# Substitutions in a nanobody against a PemK/MazF family toxin

The target, a type II toxin-antitoxin system PemK/MazF family toxin from Euzebyales: MVSRGEIHWHEVEEAGRRPVLVLTADALAPVLRRVLVAGLTTTVRGVDTEVAVGSDDGLPRDGAVNLLDVRGVPAALLVERLAVLRPDRMRAVWTRWRSPPDADR

The starting binder, a 126-residue nanobody: QVQLQESGGGLVQAGGSLRLSCAASGNTSSIFEMGWYRQAPGKERELVASIFSDGAAYYADSVKGRFTISRDNAKNTVYLQMNSLKPEDTAVYYCAASVLNIVGDEITVAPGFDYWGQGTQVTVSS

Predicted complex (target, then binder):
Amino acid sequence: MVSRGEIHWHEVEEAGRRPVLVLTADALAPVLRRVLVAGLTTTVRGVDTEVAVGSDDGLPRDGAVNLLDVRGVPAALLVERLAVLRPDRMRAVWTRWRSPPDADR
Amino acid sequence: QVQLQESGGGLVQAGGSLRLSCAASGNTSSIFEMGWYRQAPGKERELVASIFSDGAAYYADSVKGRFTISRDNAKNTVYLQMNSLKPEDTAVYYCAASVLNIVGDEITVAPGFDYWGQGTQVTVSS
């Protein structure tokens, strides 16, 4: 079972594991229990679709949540919890995800 | 595929309350988040609150403690209860919805909200 704000290793077939942030619990996948996740990257570009994360969040390296990489994945493929973001950091994720830079254009 | 209709706006004195409603129709089963934005004259549209299909809710700092977002899944309707209203809350309030894109067994989500309502005016007089 996974919860919003947790960072997990996501097992990606033969490609290995990628860190992802859980955005929602599995509420919308009736056949396969799926959760909505955003990928993490260590190649941080500083753009509006990224939220910086790092050692203050319990991660071994600095990086960013990439809000252009949001997908539903089976909960069974989230194999190991790495960290849990603080509520204030999750709020920054929500704000960035829901307030794109060109929303009024 | 989704249409949003706001209602409940109007004129209210400072300190008063209003309840906004947003009814969704069309392909509503794919909606996983609905929210409220507002835009005052001469200002940028700003996020007010949103609620996910699992009931988790988020609020902007300026309204936290005064506004409550809730949902009725059976009616595909989201509500914004606005208490302790201030003149600064005067704006057009827009409902927005985000949907899951399901293709085969893949689920993806665009970064912004996919659908928007026409807006409802809220005016708070001093």
């Amino acid at each position: 079972m996974v919860s919003r704000g947790e960072i997990h290793w996501h097992e990606v077939e033969e490609a290995g594991r990628r860190p992802v942030l859980v955005l929602t619990a599995d509420a919308l996948a009736p056949v396969l229990r799926r959760v909505l996740v955003a990928g993490l990257t260590t190649t941080v570009r500083g753009v509006d679709t990224e939220v910086a994360v790092g050692s203050d969040d319990g991660l071994p390296r600095d990086g960013a949540v990439n809000l252009l990489d949001v997908r539903g994945v089976p909960a069974a493929l989230l194999v190991e919890r790495l960290a849990v973001l603080r509520p204030d950091r999750m709020r920054a994720v929500w704000t960035r995800w829901r307030s794109p830079p060109d929303a009024d254009r | 595929q989704v249409q949003l209709q706001e209602s409940g706006g109007g004129l209210v004195q400072a300190g008063g309350s209003l309840r906004l409603s947003c009814a969704a129709s069309g392909n509503t089963s794919s909606i996983f988040e609905m929210g409220w934005y507002r835009q005052a004259p001469g200002k940028e549209r700003e996020l007010v609150a949103s609620i996910f299909s699992d009931g988790a809710a988020y609020y902007a700092d300026s309204v936290k403690g005064r506004f409550t977002i809730s949902r009725d899944n059976a009616k595909n309707t989201v509500y914004l209860q606005m208490n302790s209203l201030k003149p600064e809350d005067t704006a057009v309030y827009y409902c927005a919805a985000s949907v899951l894109n399901i293709v085969g067994d893949e689920i993806t989500v665009a970064p912004g909200f996919d659908y928007w309502g026409q807006g409802t005016q809220v005016t708070v007089s001093s």

The site centred on a target helix carrying Arg91, Trp94, Trp97 and Arg98, which faced the binder's CDR1, CDR2 and framework. CDR2 also reached target Arg4 and Thr24, while CDR3 ran from target Arg98 across Leu28, Arg34, Leu36 and Val70 to Gly72. Residues are numbered sequentially along each chain, not by an antibody scheme.

All structures and binding outcomes here were computed, and none was measured. Each design was built on, and compared with, the best one so far, called the working design.

## 1. Ala56→Leu + Ile107→Leu

In CDR2, Ala56 grazed target Arg4. In CDR3, Ile107 packed against target Arg34 and Gly72 and shared a backbone hydrogen bond with the latter. Against the starting design, the pair was predicted to leave a poorer binder. No reliable pose emerged. Leucine may have crowded position 56 or suited the strand-like pairing at 107 less than β-branched isoleucine, but the effects could not be separated.

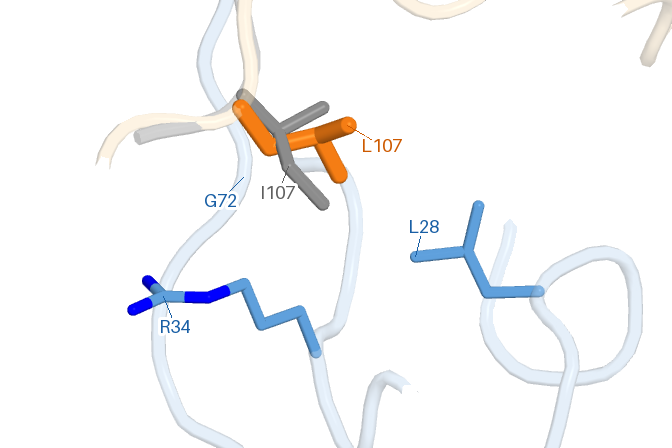
Ile107→Leu near target Leu28, Arg34 and Gly72, with the old side chain gray, the new one orange and target residues blue. In every panel, a dashed line is a polar contact in that particular model; the discussion ignores those that don't recur across predictions.

## 2. Phe32→Asp + Ala110→Ser

Phe32 in CDR1 lay against target Leu36 and Trp97, while Ala110 in CDR3 only brushed target Trp97 and Arg98. This form was predicted to perform worse than the working design. Its placement was uncertain. Putting a carboxylate against a hydrophobic patch was a plausible cost, although the serine may have contributed.

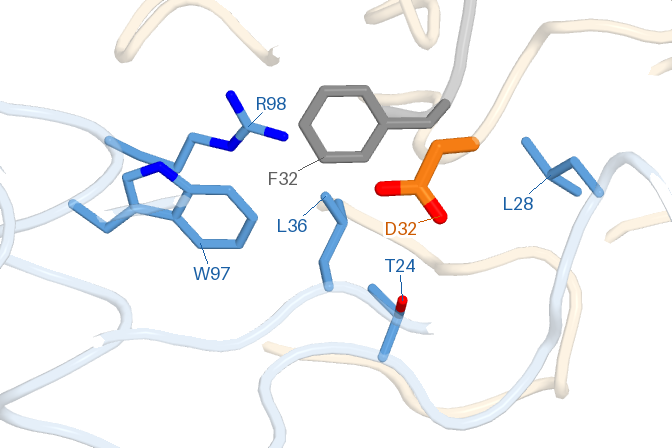
Phe32→Asp with target Thr24, Leu28, Leu36, Trp97 and Arg98.

## 3. Tyr58→Phe + Phe113→Trp

Tyr58 in CDR2 packed against target Arg4 and Trp94, and Phe113 in CDR3 against target Arg98. With both substitutions, the modelled binder held the target more firmly, and it became the working design.

Phe58 kept the Trp94 contact, and Trp113 stayed on Arg98. Binder Glu33 gained a hydrogen bond to target Trp97, while binder Phe52 lost its packing there. An indole offers arginine a broader, more electron-rich face, which may have helped, though this comparison could not divide the credit.

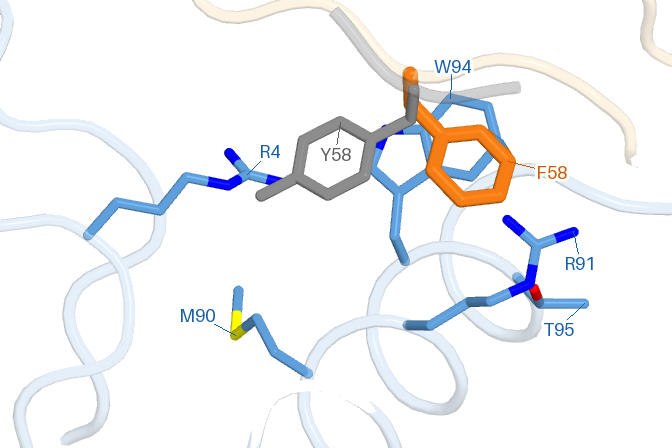
Tyr58→Phe with target Arg4, Met90, Arg91, Trp94 and Thr95.

## 4. Asp105→Lys

Asp105 in CDR3 hydrogen-bonded through its backbone to target Arg34. Lysine gave a predicted affinity that was essentially conserved, and it was not adopted. Lys105 made only glancing contact with Arg34. Tolerance of a charge reversal suggested that this side chain contributed little.

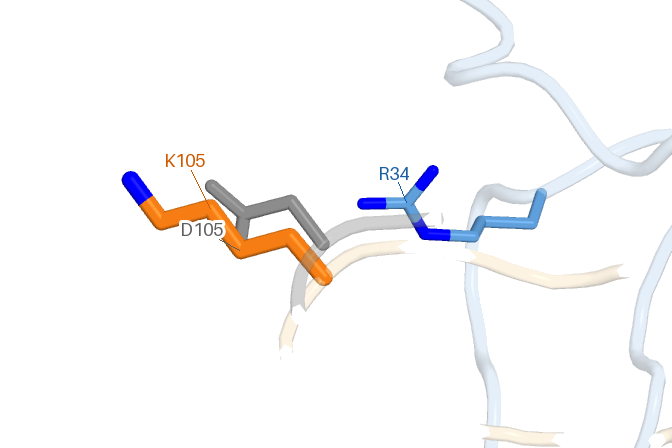
Asp105→Lys beside target Arg34.

## 5. Phe58→Thr

The ring of Phe58 rested on target Trp94. Threonine made for a far worse binder in the prediction. The complex could not be modelled with confidence. A short, polar side chain probably could not replace the ring's cover of the tryptophan.

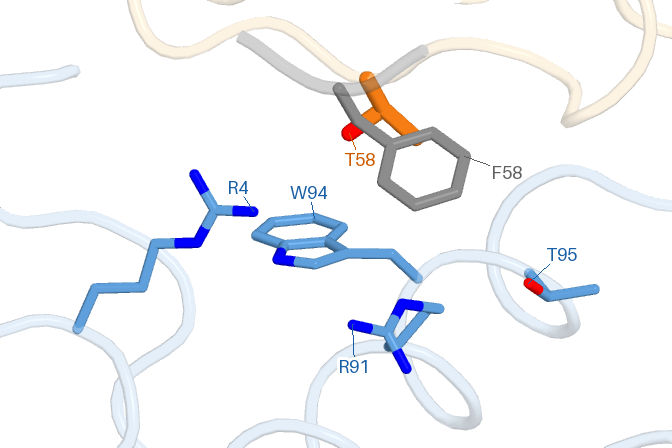
Phe58→Thr with target Arg4, Arg91, Trp94 and Thr95.

## 6. Phe52→Ile + Thr108→Ser

Phe52 in CDR2 packed against target Arg4 and Thr24, and Thr108 in CDR3 skimmed target Val70 and Arg71. The pair was predicted to leave binding about unchanged, so the working design stayed.

The pose shifted, bringing Ile52 onto target Trp94, while Ser108 remained peripheral. Binder Leu47 and Ser50 lost their contacts with Trp94, and binder Tyr59 lost its backbone hydrogen bond to target Arg91. In exchange, binder Ser50 and Phe58 reached target Arg98, and binder Asp105 formed a salt bridge with target Arg34. The gains and losses apparently balanced.

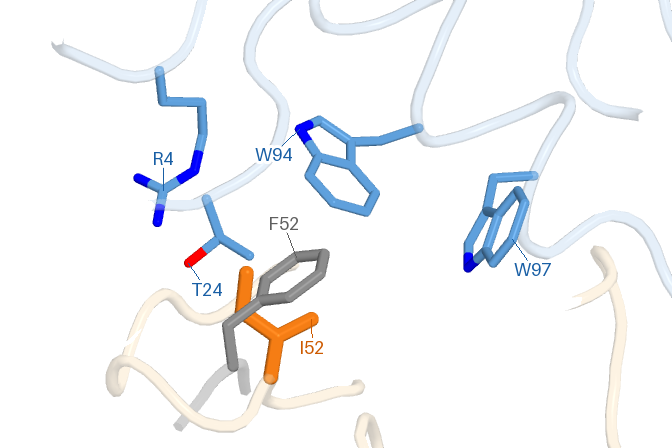
Phe52→Ile with target Arg4, Thr24, Trp94 and Trp97.

## 7. Phe58→Val

This substitution again replaced the ring lying on target Trp94. The valine form was predicted to perform worse than the working design. It yielded no dependable pose. Together with threonine, it suggested that a small β-branched residue was inadequate even when nonpolar, and that reach or aromatic character mattered.

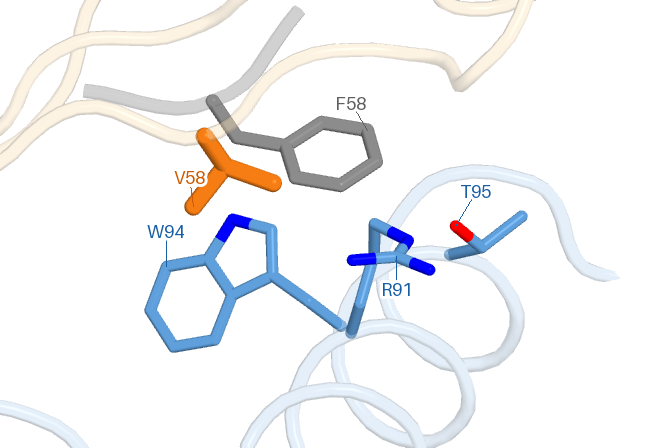
Phe58→Val with target Arg91, Trp94 and Thr95.

## 8. Phe52→Arg

Phe52 still sat against target Arg4 and Thr24. With arginine there, the binder was expected to hold the target far less firmly. No convincing pose was found. Since isoleucine had been tolerated alongside Ser108, losing the ring seemed a less likely cause than placing a long, positive side chain near Arg4.

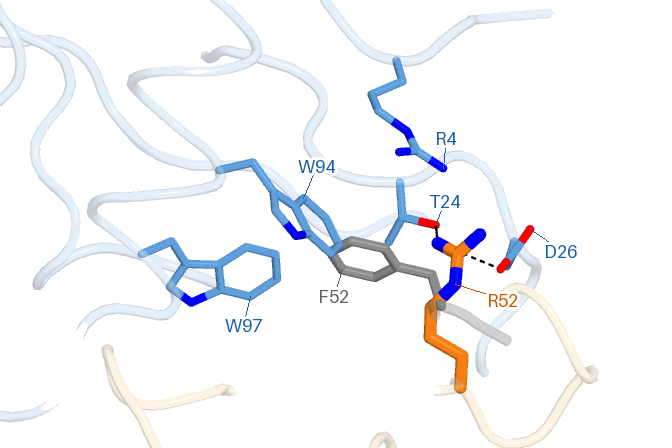
Phe52→Arg with target Arg4, Thr24, Asp26, Trp94 and Trp97.

## 9. Trp113→Phe

Trp113 packed against target Arg98, and reverting it left Tyr58→Phe as the only difference from the start. The reversion compromised the predicted affinity. The pose became uncertain. This isolated a benefit of tryptophan in the Phe58 background, plausibly from its larger face against the arginine.

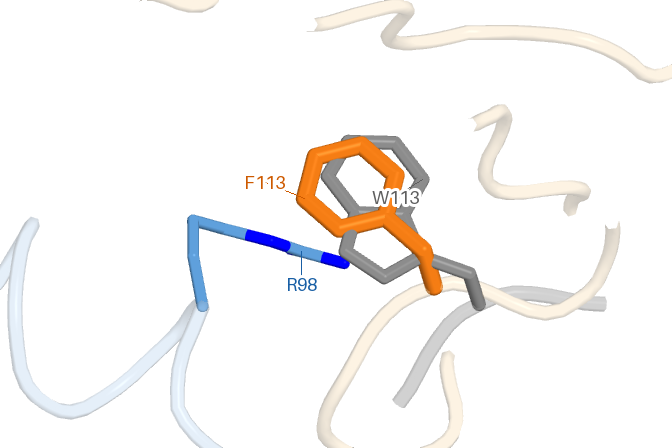
Trp113→Phe beside target Arg98.

## 10. Gly112→Tyr

The backbone of Gly112 in CDR3 hydrogen-bonded to target Arg98. Tyrosine made for a worse binder in the model. It packed against target Asp102, but the bond to Arg98 disappeared, and binder Glu33 and Val109 lost contacts with target Trp97. Glycine probably allowed a close backbone approach that the bulky residue disturbed.

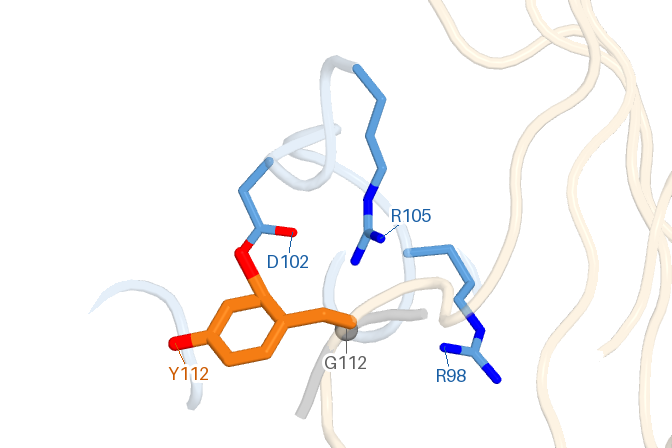
Gly112→Tyr with target Arg98, Asp102 and Arg105.

## 11. Glu33→Asp + Gly112→Tyr

Glu33 in CDR1 hydrogen-bonded to target Trp97 and both packed and formed a salt bridge with target Arg98, which Gly112 also bound. The pair was predicted to leave a poorer binder than the working design. Unlike Tyr112 alone, it gave no trustworthy pose, hinting that aspartate, one carbon shorter, could not reach glutamate's partners.

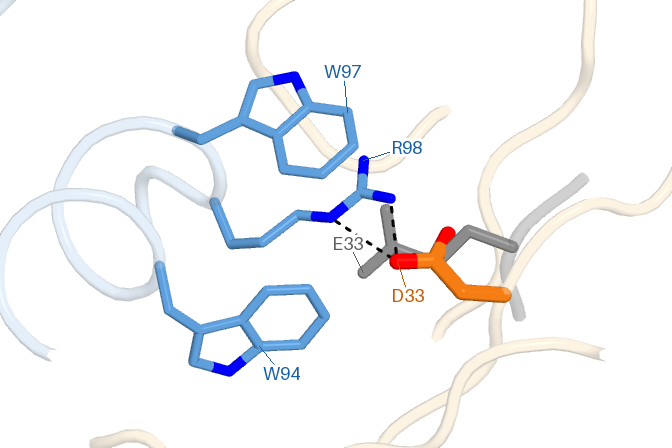
Glu33→Asp with target Trp94, Trp97 and Arg98.

## 12. Asp54→Tyr + Ile107→Tyr

In the working design, Asp54 in CDR2 hydrogen-bonded to target Thr24. Ile107 packed against target Leu28, Arg34 and Gly72 and paired with the Gly72 backbone. The double-tyrosine form was predicted to perform far worse. Its position on the target was unresolved. Either ring may have been too bulky, and a negative charge near target Arg4 was also removed.

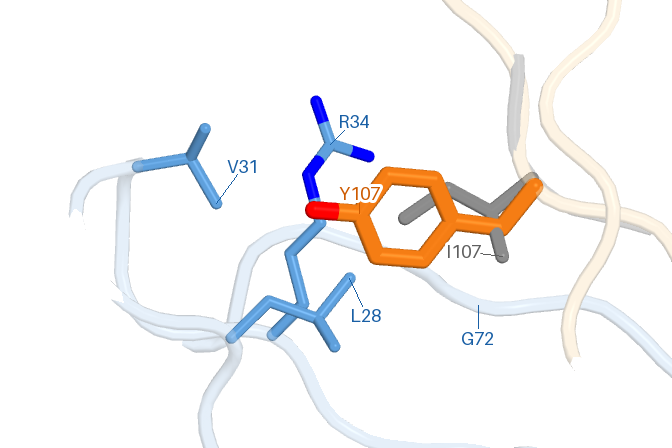
Ile107→Tyr, laid onto the earlier design's pose, with target Leu28, Val31, Arg34 and Gly72.

## 13. Leu100→Phe

Leu100 in CDR3 packed against target Leu28. With phenylalanine, the binder was predicted to hold the target more firmly, and the substitution was carried forward. Phe100 kept the same partner, probably covering it more fully with its larger nonpolar surface. Elsewhere, binder Ala56 settled against target Arg4, and binder Val109 left target Trp97.

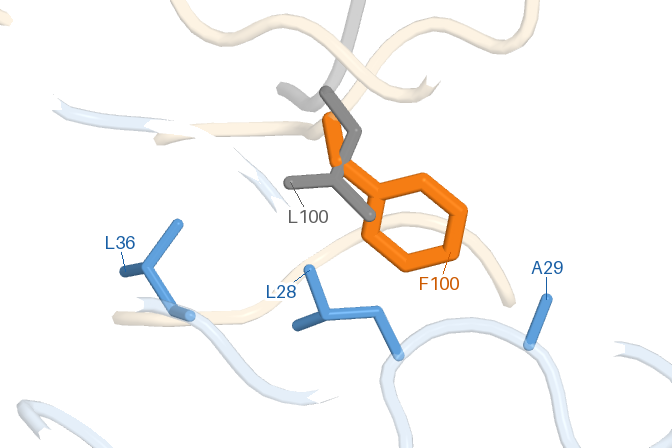
Leu100→Phe with target Leu28, Ala29 and Leu36.

## 14. Phe32→Trp

Phe32 spanned target Leu36 and Trp97. Tryptophan lowered the computed affinity and was set aside. Trp32 kept Leu36 but touched target Thr24 in place of Trp97, while binder Val109 traded target Val70 for Trp97. The larger ring seemed to rearrange a patch that phenylalanine already fitted.

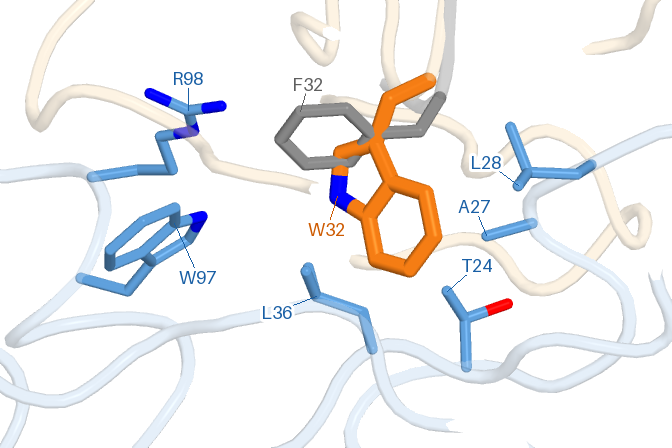
Phe32→Trp with target Thr24, Ala27, Leu28, Leu36, Trp97 and Arg98.

## 15. Ser98→Phe + Phe100→Ser

In CDR3, binder Ser98 hydrogen-bonded to target Arg98, and Phe100 covered target Leu28. Exchanging the two made for a far worse predicted binder. No credible pose remained. The swap removed both a hydrogen-bonding hydroxyl and a hydrophobic contact, and either loss could have been responsible.

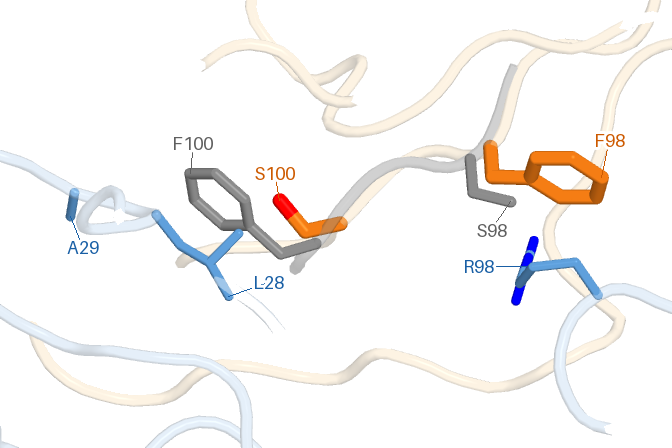
Ser98→Phe + Phe100→Ser with target Leu28, Ala29 and Arg98.

## 16. Phe32→Gly + Glu33→Tyr

Phe32 packed against target Leu36 and Trp97, while Glu33 bridged target Trp97 and Arg98. Against the working design, the pair was predicted to leave a far poorer binder. It could not be placed reliably. Stripping CDR1 of both its packing at position 32 and its salt bridge was the likely reason, with the share of each unknown.

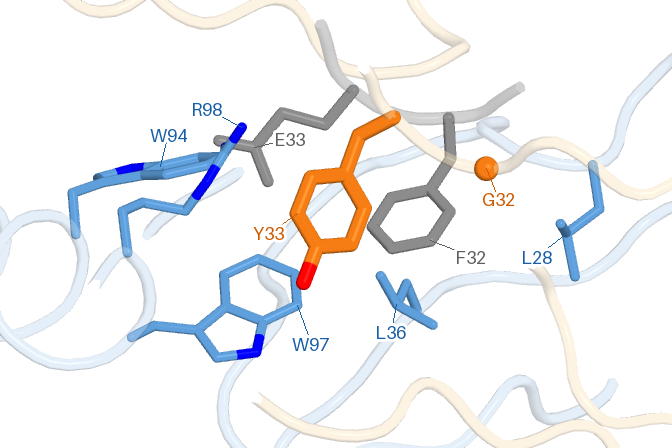
Phe32→Gly + Glu33→Tyr with target Leu28, Leu36, Trp94, Trp97 and Arg98.

## 17. Ala56→Gly

Ala56 now packed against target Arg4. The glycine form was predicted to perform better than the working design and replaced it. Gly56 hardly reached Arg4, but binder Asp54 gained packing on target Ala25, and binder Phe58 on target Met90. Removing the methyl group may have let CDR2 relax closer to the target.

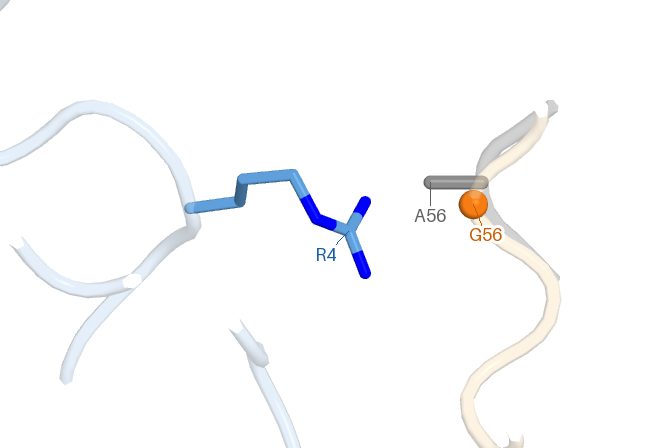
Ala56→Gly beside target Arg4.

## The resulting binder

Design 17 was the best overall, carrying Ala56→Gly + Tyr58→Phe + Leu100→Phe + Phe113→Trp. It was predicted to bind far better than the start, with moderate confidence in the modelled interface.

Its sequence: QVQLQESGGGLVQAGGSLRLSCAASGNTSSIFEMGWYRQAPGKERELVASIFSDGGAFYADSVKGRFTISRDNAKNTVYLQMNSLKPEDTAVYYCAASVFNIVGDEITVAPGWDYWGQGTQVTVSS

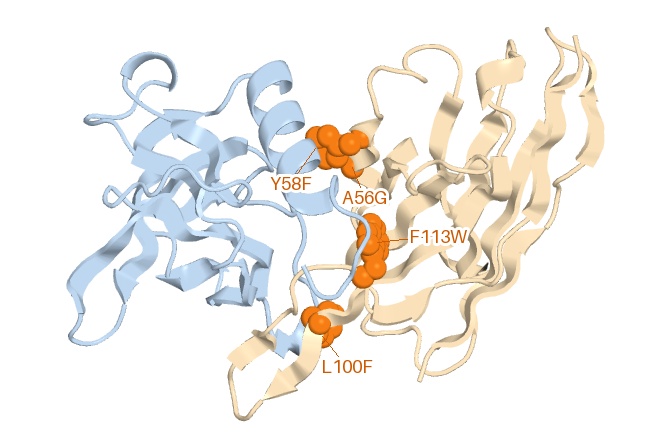
The whole final complex, with the target pale blue, the binder pale orange and side chains that differ from the start as orange spheres.

## What the target wants from a binder

The predictions favored surrounding target Arg98 with complementary chemistry: glutamate at binder position 33 for a salt bridge, serine at 98 for a hydrogen bond, glycine at 112 for backbone access and tryptophan at 113 for packing. Single substitutions supported the last two, while the first two were only changed in pairs.

On the hydrophobic surfaces, they favored an aromatic ring at binder position 58 over target Trp94, phenylalanine at 32 against target Leu36 and Trp97, and phenylalanine at 100 on target Leu28. Binder Ile107 paired with the backbone of target Gly72, and both designs replacing it fared worse, though each carried a second change. Near target Arg4 and Thr24, the preferred CDR2 had a nonpolar residue at 52, aspartate at 54 and glycine at 56. Binder position 105 tolerated either charge.

The predictions argued against arginine at binder position 52, small β-branched residues at 58, tyrosine at 112 and tryptophan at 32. They favored a larger ring only at particular positions, 100 and 113, where it kept the partner the old residue already had.